# Engineering an antibody Fv against ribosomal protein bL21

An arginine projects from a β-strand of large ribosomal subunit protein bL21, offering a binder both a positive charge and a long side chain to lie against. This target, from an unclassified member of the Planctomycetota, is paired here with an antibody Fv. All structures and binding effects described are predicted by computation, not measured.

Target sequence: MYAVVDINSRQYIVEEGQRLLVDLQQDSPGESVEFDRVLLLGGQDDGTVVGKPTIEGAKVVADIVDHQRLKKIQVRTYKRRKNFRRHKGHRQPMTEVQISKIVTP

Starting design: VH: EVKLVESGGGLVKPGGSLKLSCTASGITGKNYPMSWVRQIPEKRLEWVASIFASGTIYYPDSVKGRFTISRDNVRNILYLQMSSLRSEDTALYYCARGAYLDYWGQGTLVTVSS VL: DIVMTQAAFSNPVTLGTSASISCRSTKSVYRPNRLPQLYWYLQKPGQSPQLLIYQVSKRASGVPDRFSSSGSGTDFTLRISRVEAEDVGVYYCAQEFLGSLTFGGGTKLEIK

Numbering is sequential along each chain. The arginine, target Arg19, starts out in a salt bridge with light-chain Glu96 and hydrogen bonds with light-chain Gln37, light-chain Tyr39 and the backbone of heavy-chain Ala99. The heavy-chain CDR-H2 loop covers target Asp63, Gln98 and Ser100. Each trial is compared with the parent sequence, meaning the best design so far.

## Heavy-chain Tyr58 to Arg

Changing heavy-chain Tyr58 to Arg gives higher predicted affinity. The tyrosine rests against target Gly17, whereas the arginine lies along target Glu16, so a positive charge beside an acid probably accounts for the gain. Heavy-chain Tyr32, Phe52 and Ala53 also add contacts. The replacement is carried forward.

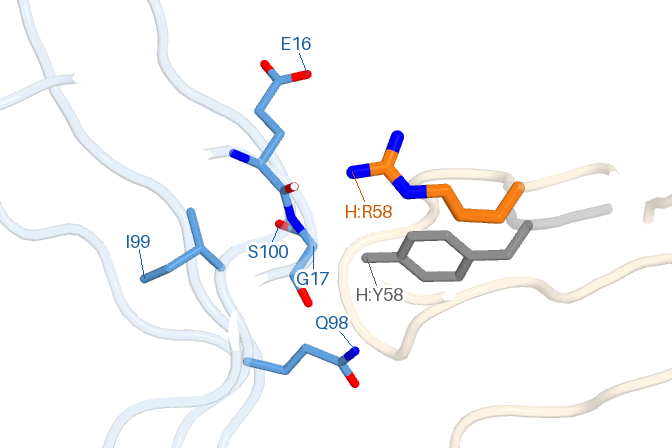
Heavy-chain Tyr58 (gray) to Arg (orange), with target residues including Glu16, Gly17 and Ser100 in blue. These views use one predicted model apiece and draw its polar contacts as dashes; only those that persist from model to model count as bonds in the text.

## Light-chain Asn33 to Ile

With light-chain Asn33 to Ile, predicted affinity is essentially unchanged. The asparagine touches target Tyr12 and shares a backbone hydrogen bond with target Leu21; isoleucine only grazes target Gln18 and Leu20. Other contacts also lapse, but new packing by light-chain Leu35 may compensate. The parent sequence stands.

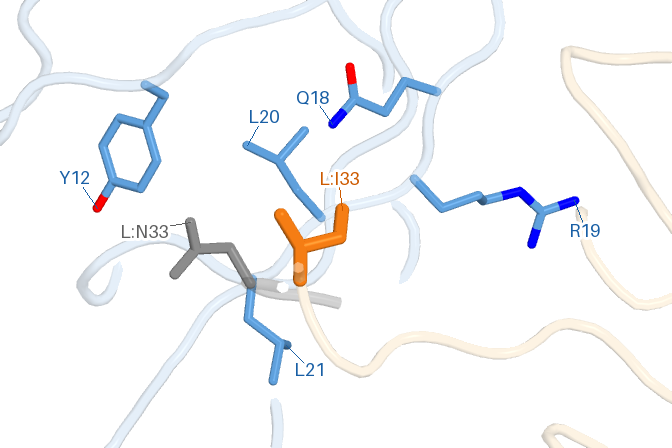
Light-chain Asn33 to Ile, with target Tyr12, Gln18, Leu20 and Leu21.

## Heavy-chain Ile57 to Thr and light-chain Gly99 to Ala

This trial combines heavy-chain Ile57 to Thr with light-chain Gly99 to Ala, and predicted affinity is higher. Neither residue at heavy-chain position 57 steadily touches the target, and the alanine keeps the glycine's backbone hydrogen bond with target Gly17. Light-chain Asn33 loses contact with target Tyr12. The contacts do not explain the gain, and neither replacement can be credited alone. Both enter the parent sequence.

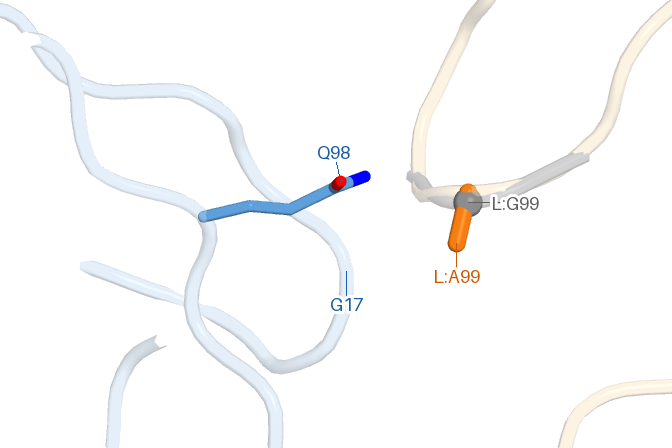
Light-chain Gly99 to Ala, with target Gly17 and Gln98.

## Heavy-chain Asn31 to Lys

Heavy-chain Asn31 to Lys leaves predicted affinity about level. A backbone hydrogen bond with target Gly30 dwindles to a glancing contact. Elsewhere, light-chain Arg34 gains a salt bridge to target Glu15 while light-chain Asn33 and Gln37 lose hydrogen bonds, changes that may cancel. Asparagine stays.

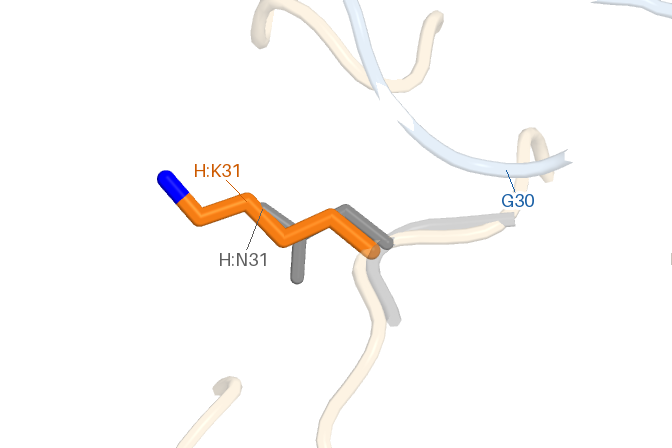
Heavy-chain Asn31 to Lys, with target Gly30.

## Heavy-chain Ala53 to Phe

After the replacement of heavy-chain Ala53 to Phe, predicted affinity is lower. The backbone still bonds to target Asp63, and the ring reaches target Gly30, Glu31 and Ser32. However, heavy-chain Asn31 and Tyr32 lose their hold on target Gly30, which suggests that the ring wins its contacts by displacing its neighbours. Alanine is retained.

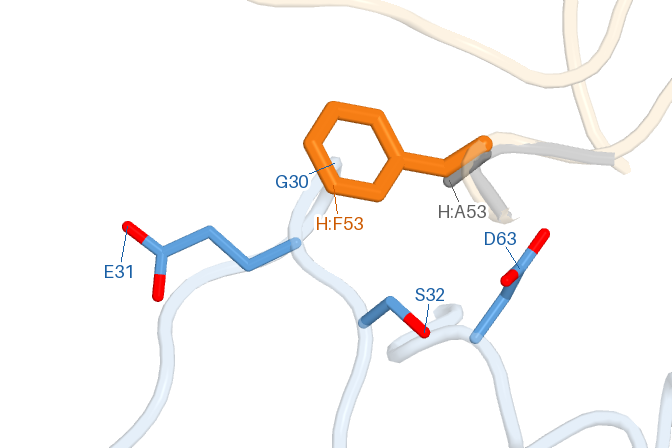
Heavy-chain Ala53 to Phe, with target Gly30, Glu31, Ser32 and Asp63.

## Heavy-chain Tyr100 to Glu and light-chain Tyr39 to Val

Together, heavy-chain Tyr100 to Glu and light-chain Tyr39 to Val yield lower predicted affinity. The heavy-chain tyrosine lies against target Val65 and hydrogen-bonds to target Glu96. Glutamate exchanges these contacts for a salt bridge with target Arg19, but sits near the like charge of target Glu96. Valine cannot reproduce the light-chain tyrosine's hydrogen bond to target Arg19. Either replacement could be responsible, and neither is kept.

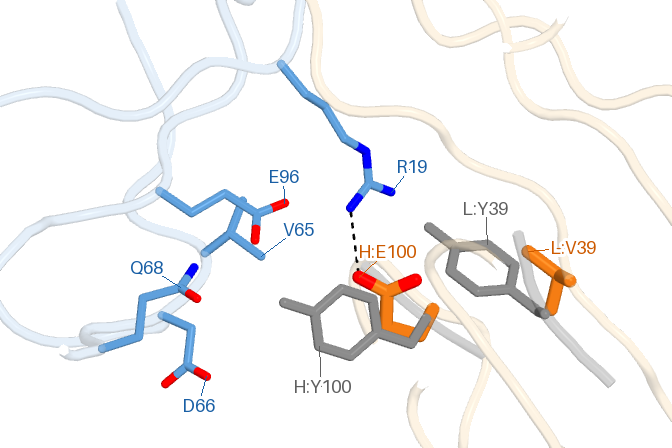
Heavy-chain Tyr100 to Glu and light-chain Tyr39 to Val, with target Arg19, Val65 and Glu96.

## Heavy-chain Pro33 to Leu

For heavy-chain Pro33 to Leu, predicted affinity stays much the same. Proline only brushes target Asp63, and leucine makes similarly faint contact with target Asp63 and Gln98. Neither side chain seems to contribute much, and the parent sequence keeps proline.

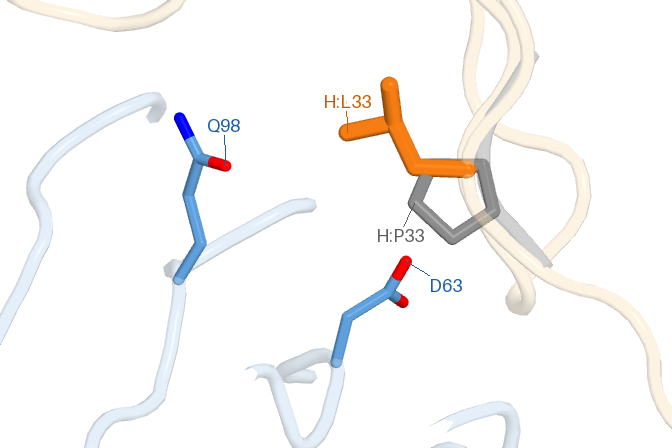
Heavy-chain Pro33 to Leu, with target Asp63 and Gln98.

## Heavy-chain Ala99 to Met

Heavy-chain Ala99 to Met results in lower predicted affinity. Like alanine, methionine bonds through its backbone to target Arg19 and touches target Val65, and it adds packing against target Arg19 and Gln98. Yet heavy-chain Tyr100 comes away from target Val65, while heavy-chain Lys30 and Asn31 lose their links to target Glu31 and Gly30. The extra bulk probably disturbs how the surrounding loops sit, and the replacement is dropped.

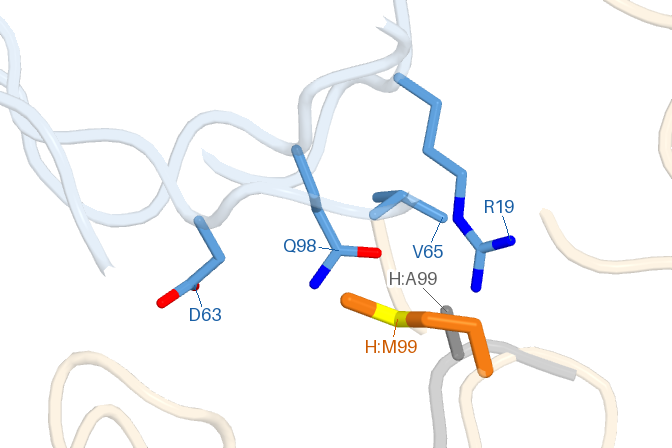
Heavy-chain Ala99 to Met, with target Arg19, Val65 and Gln98.

## Heavy-chain Ala99 to Asp

With heavy-chain Ala99 to Asp, predicted affinity is far lower. Contacts with target Arg19 and Val65 persist, but heavy-chain Tyr100 loses target Val65 and Glu96, and heavy-chain Ser54 loses its backbone bond to target Asp63. Although an acid near an arginine looks attractive, stripping water from a carboxylate beside a hydrophobic valine is costly. That penalty may compound the effect of a larger side chain. Alanine remains.

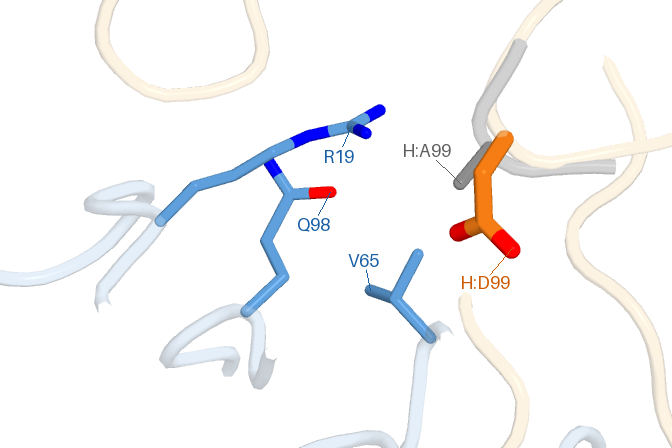
Heavy-chain Ala99 to Asp, with target Arg19, Val65 and Gln98.

## Heavy-chain Tyr32 to Trp

Changing heavy-chain Tyr32 to Trp makes no clear difference to predicted affinity. Both rings lie against target Gly30, and tryptophan extends to target Pro29. Tyrosine apparently covers this loop well enough already, and it stays in the parent sequence.

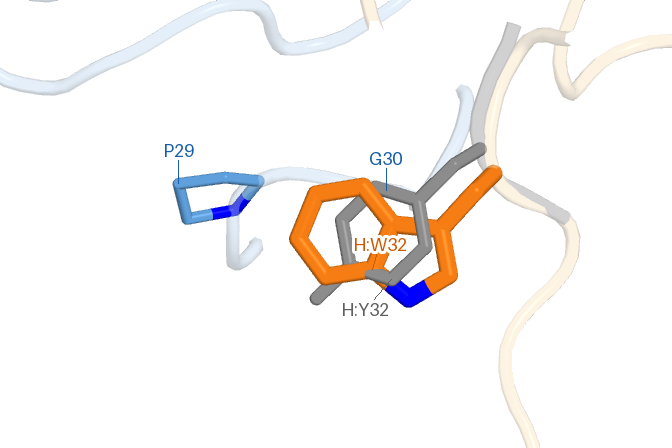
Heavy-chain Tyr32 to Trp, with target Pro29 and Gly30.

## Heavy-chain Tyr100 to Arg and light-chain Leu98 to Pro

When heavy-chain Tyr100 to Arg accompanies light-chain Leu98 to Pro, predicted affinity is lower. Arginine forms salt bridges with target Asp66 and Glu96, but gives up the tyrosine's contact with target Val65 and approaches the positive target Arg19. Proline retains the leucine's contact with target Gly17 while losing Glu15 and Gln18. Repulsion and lost packing may outweigh the new bridges, though the trial cannot separate the replacements. Both are discarded.

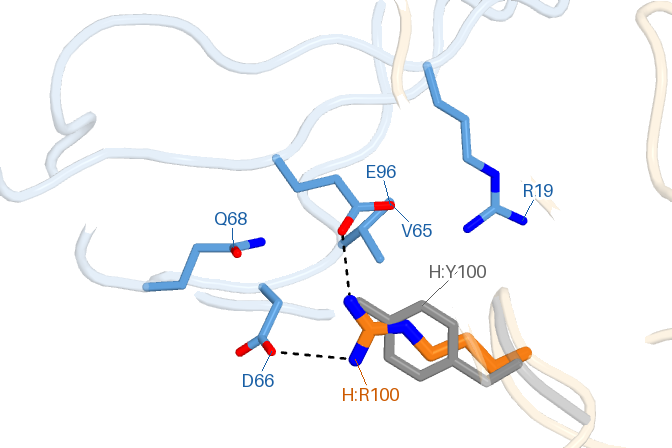
Heavy-chain Tyr100 to Arg, with target Arg19, Val65, Asp66 and Glu96.

## Light-chain Arg34 to His

Light-chain Arg34 to His brings higher predicted affinity. Arginine only skims target Arg19, Leu20 and Leu21, whereas histidine nestles against target Glu15 and Gln18 and hydrogen-bonds to Glu15.

The surrounding CDR-L1 contacts shift too. Light-chain Asn33 trades its backbone bond with target Leu21 for one to Gln18, light-chain Leu35 leaves target Gln68 and pairs with the backbone of target Arg19, and light-chain Gln37 loses its hydrogen bond to that arginine. Similar shifts appear in earlier trials without a gain, so the fit of the compact ring itself is a plausible cause. Histidine joins the parent sequence.

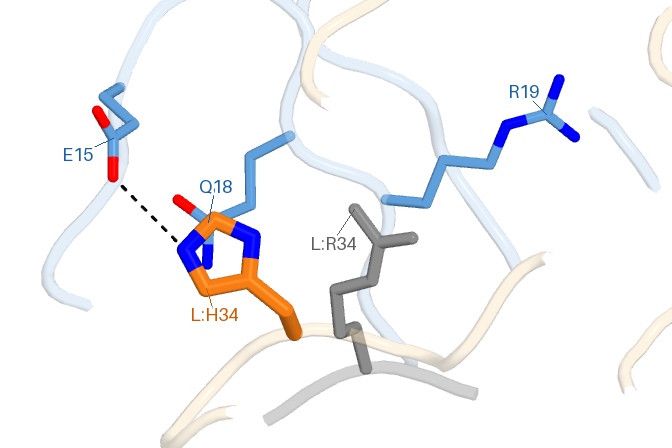
Light-chain Arg34 to His, with the old binder laid onto the new pose beside target Glu15, Gln18 and Arg19.

## Heavy-chain Asn31 to Lys and light-chain Arg31 to Gln

Pairing heavy-chain Asn31 to Lys with light-chain Arg31 to Gln leaves predicted affinity roughly where it is. Lysine again loses the backbone bond with target Gly30, suggesting that this bond is dispensable. Light-chain position 31 has no lasting target contact with either side chain. Neither replacement is adopted.

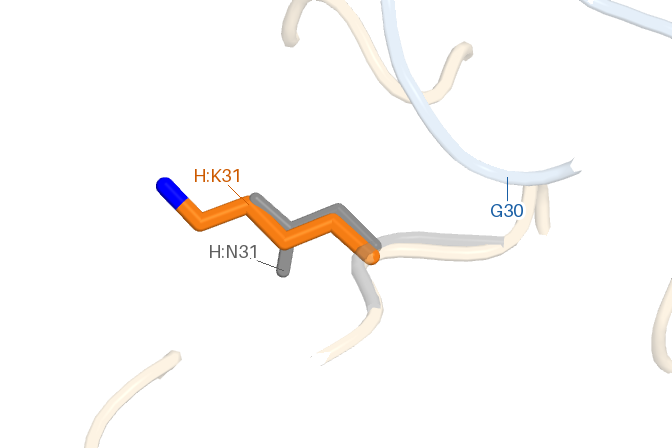
Heavy-chain Asn31 to Lys, with target Gly30.

## Heavy-chain Ala53 to Phe

Repeated in the current parent sequence, heavy-chain Ala53 to Phe again gives lower predicted affinity. The residue keeps its backbone bond to target Asp63 and adds contacts with target Glu31 and Ser32. This time heavy-chain Ser54 loses its backbone bond to target Asp63, and heavy-chain Tyr100 its packing against target Glu96. The losses differ, but both trials suggest too little room for a ring. Alanine is kept.

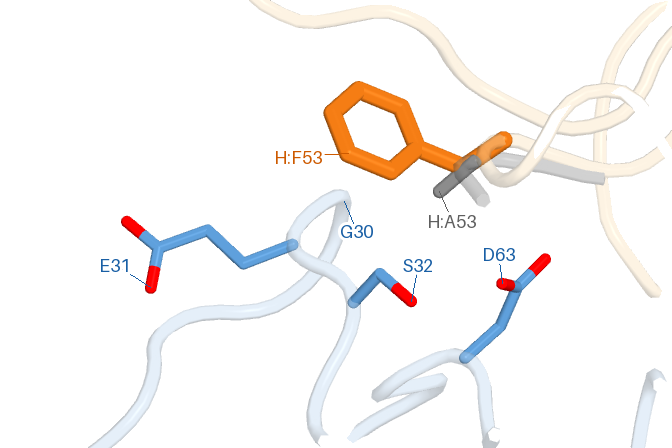
Heavy-chain Ala53 to Phe, with target Gly30, Glu31, Ser32 and Asp63.

## Heavy-chain Asn31 to Lys and Asp102 to Glu

With heavy-chain Asn31 to Lys and Asp102 to Glu, predicted affinity is about the same. Here lysine preserves the bond with target Gly30, which uses only backbone atoms, and neither acid at heavy-chain position 102 steadily engages the target. The parent sequence is unchanged.

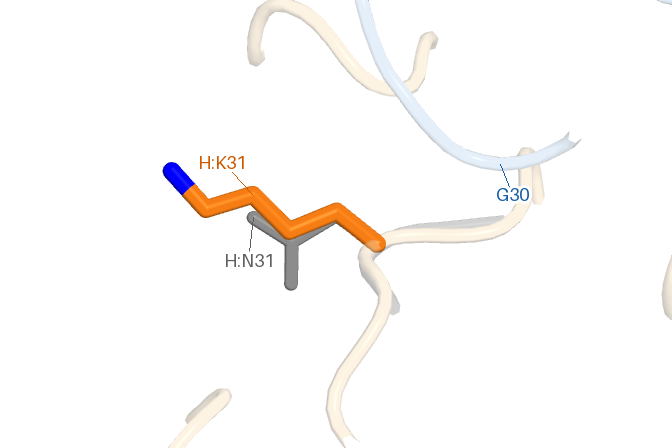
Heavy-chain Asn31 to Lys, with target Gly30.

## The resulting design and what the target favors

The best design carries heavy-chain Ile57 to Thr and Tyr58 to Arg, with light-chain Arg34 to His and Gly99 to Ala. Its predicted affinity is far higher than that of the starting design, and its interface is modelled with confidence.

Final design: VH: EVKLVESGGGLVKPGGSLKLSCTASGITGKNYPMSWVRQIPEKRLEWVASIFASGTTRYPDSVKGRFTISRDNVRNILYLQMSSLRSEDTALYYCARGAYLDYWGQGTLVTVSS VL: DIVMTQAAFSNPVTLGTSASISCRSTKSVYRPNHLPQLYWYLQKPGQSPQLLIYQVSKRASGVPDRFSSSGSGTDFTLRISRVEAEDVGVYYCAQEFLASLTFGGGTKLEIK

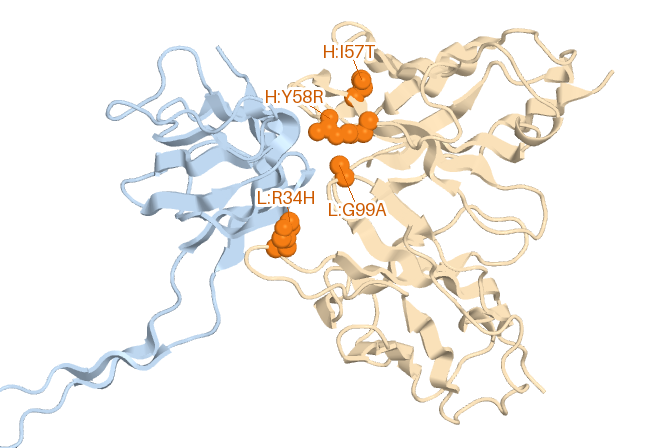
The final complex, with the target pale blue, the binder pale orange and side chains that differ from the start as orange spheres.

The predictions favor a binder that surrounds target Arg19, with an acid at light-chain position 96, packing from light-chain Leu35 and Gln37, and a small, uncharged residue at heavy-chain position 99. Nearby, they favor arginine at heavy-chain position 58, which ends in a salt bridge with target Glu16, and histidine at light-chain position 34 against target Glu15 and Gln18. Heavy-chain Phe52, Ala53 and Ser54 hold the region around target Asp63 through aromatic packing and backbone hydrogen bonds. Heavy-chain Tyr100 and light-chain Tyr39 and Leu98 also appear worth preserving, although the evidence comes only from paired replacements.

Heavy-chain positions 31 to 33 tolerate the replacements tried, without benefit. The predictions disfavor bulk at heavy-chain positions 53 and 99, and above all an acid at 99. They also suggest caution with either charge at heavy-chain position 100, which lies within reach of both target Arg19 and target Glu96.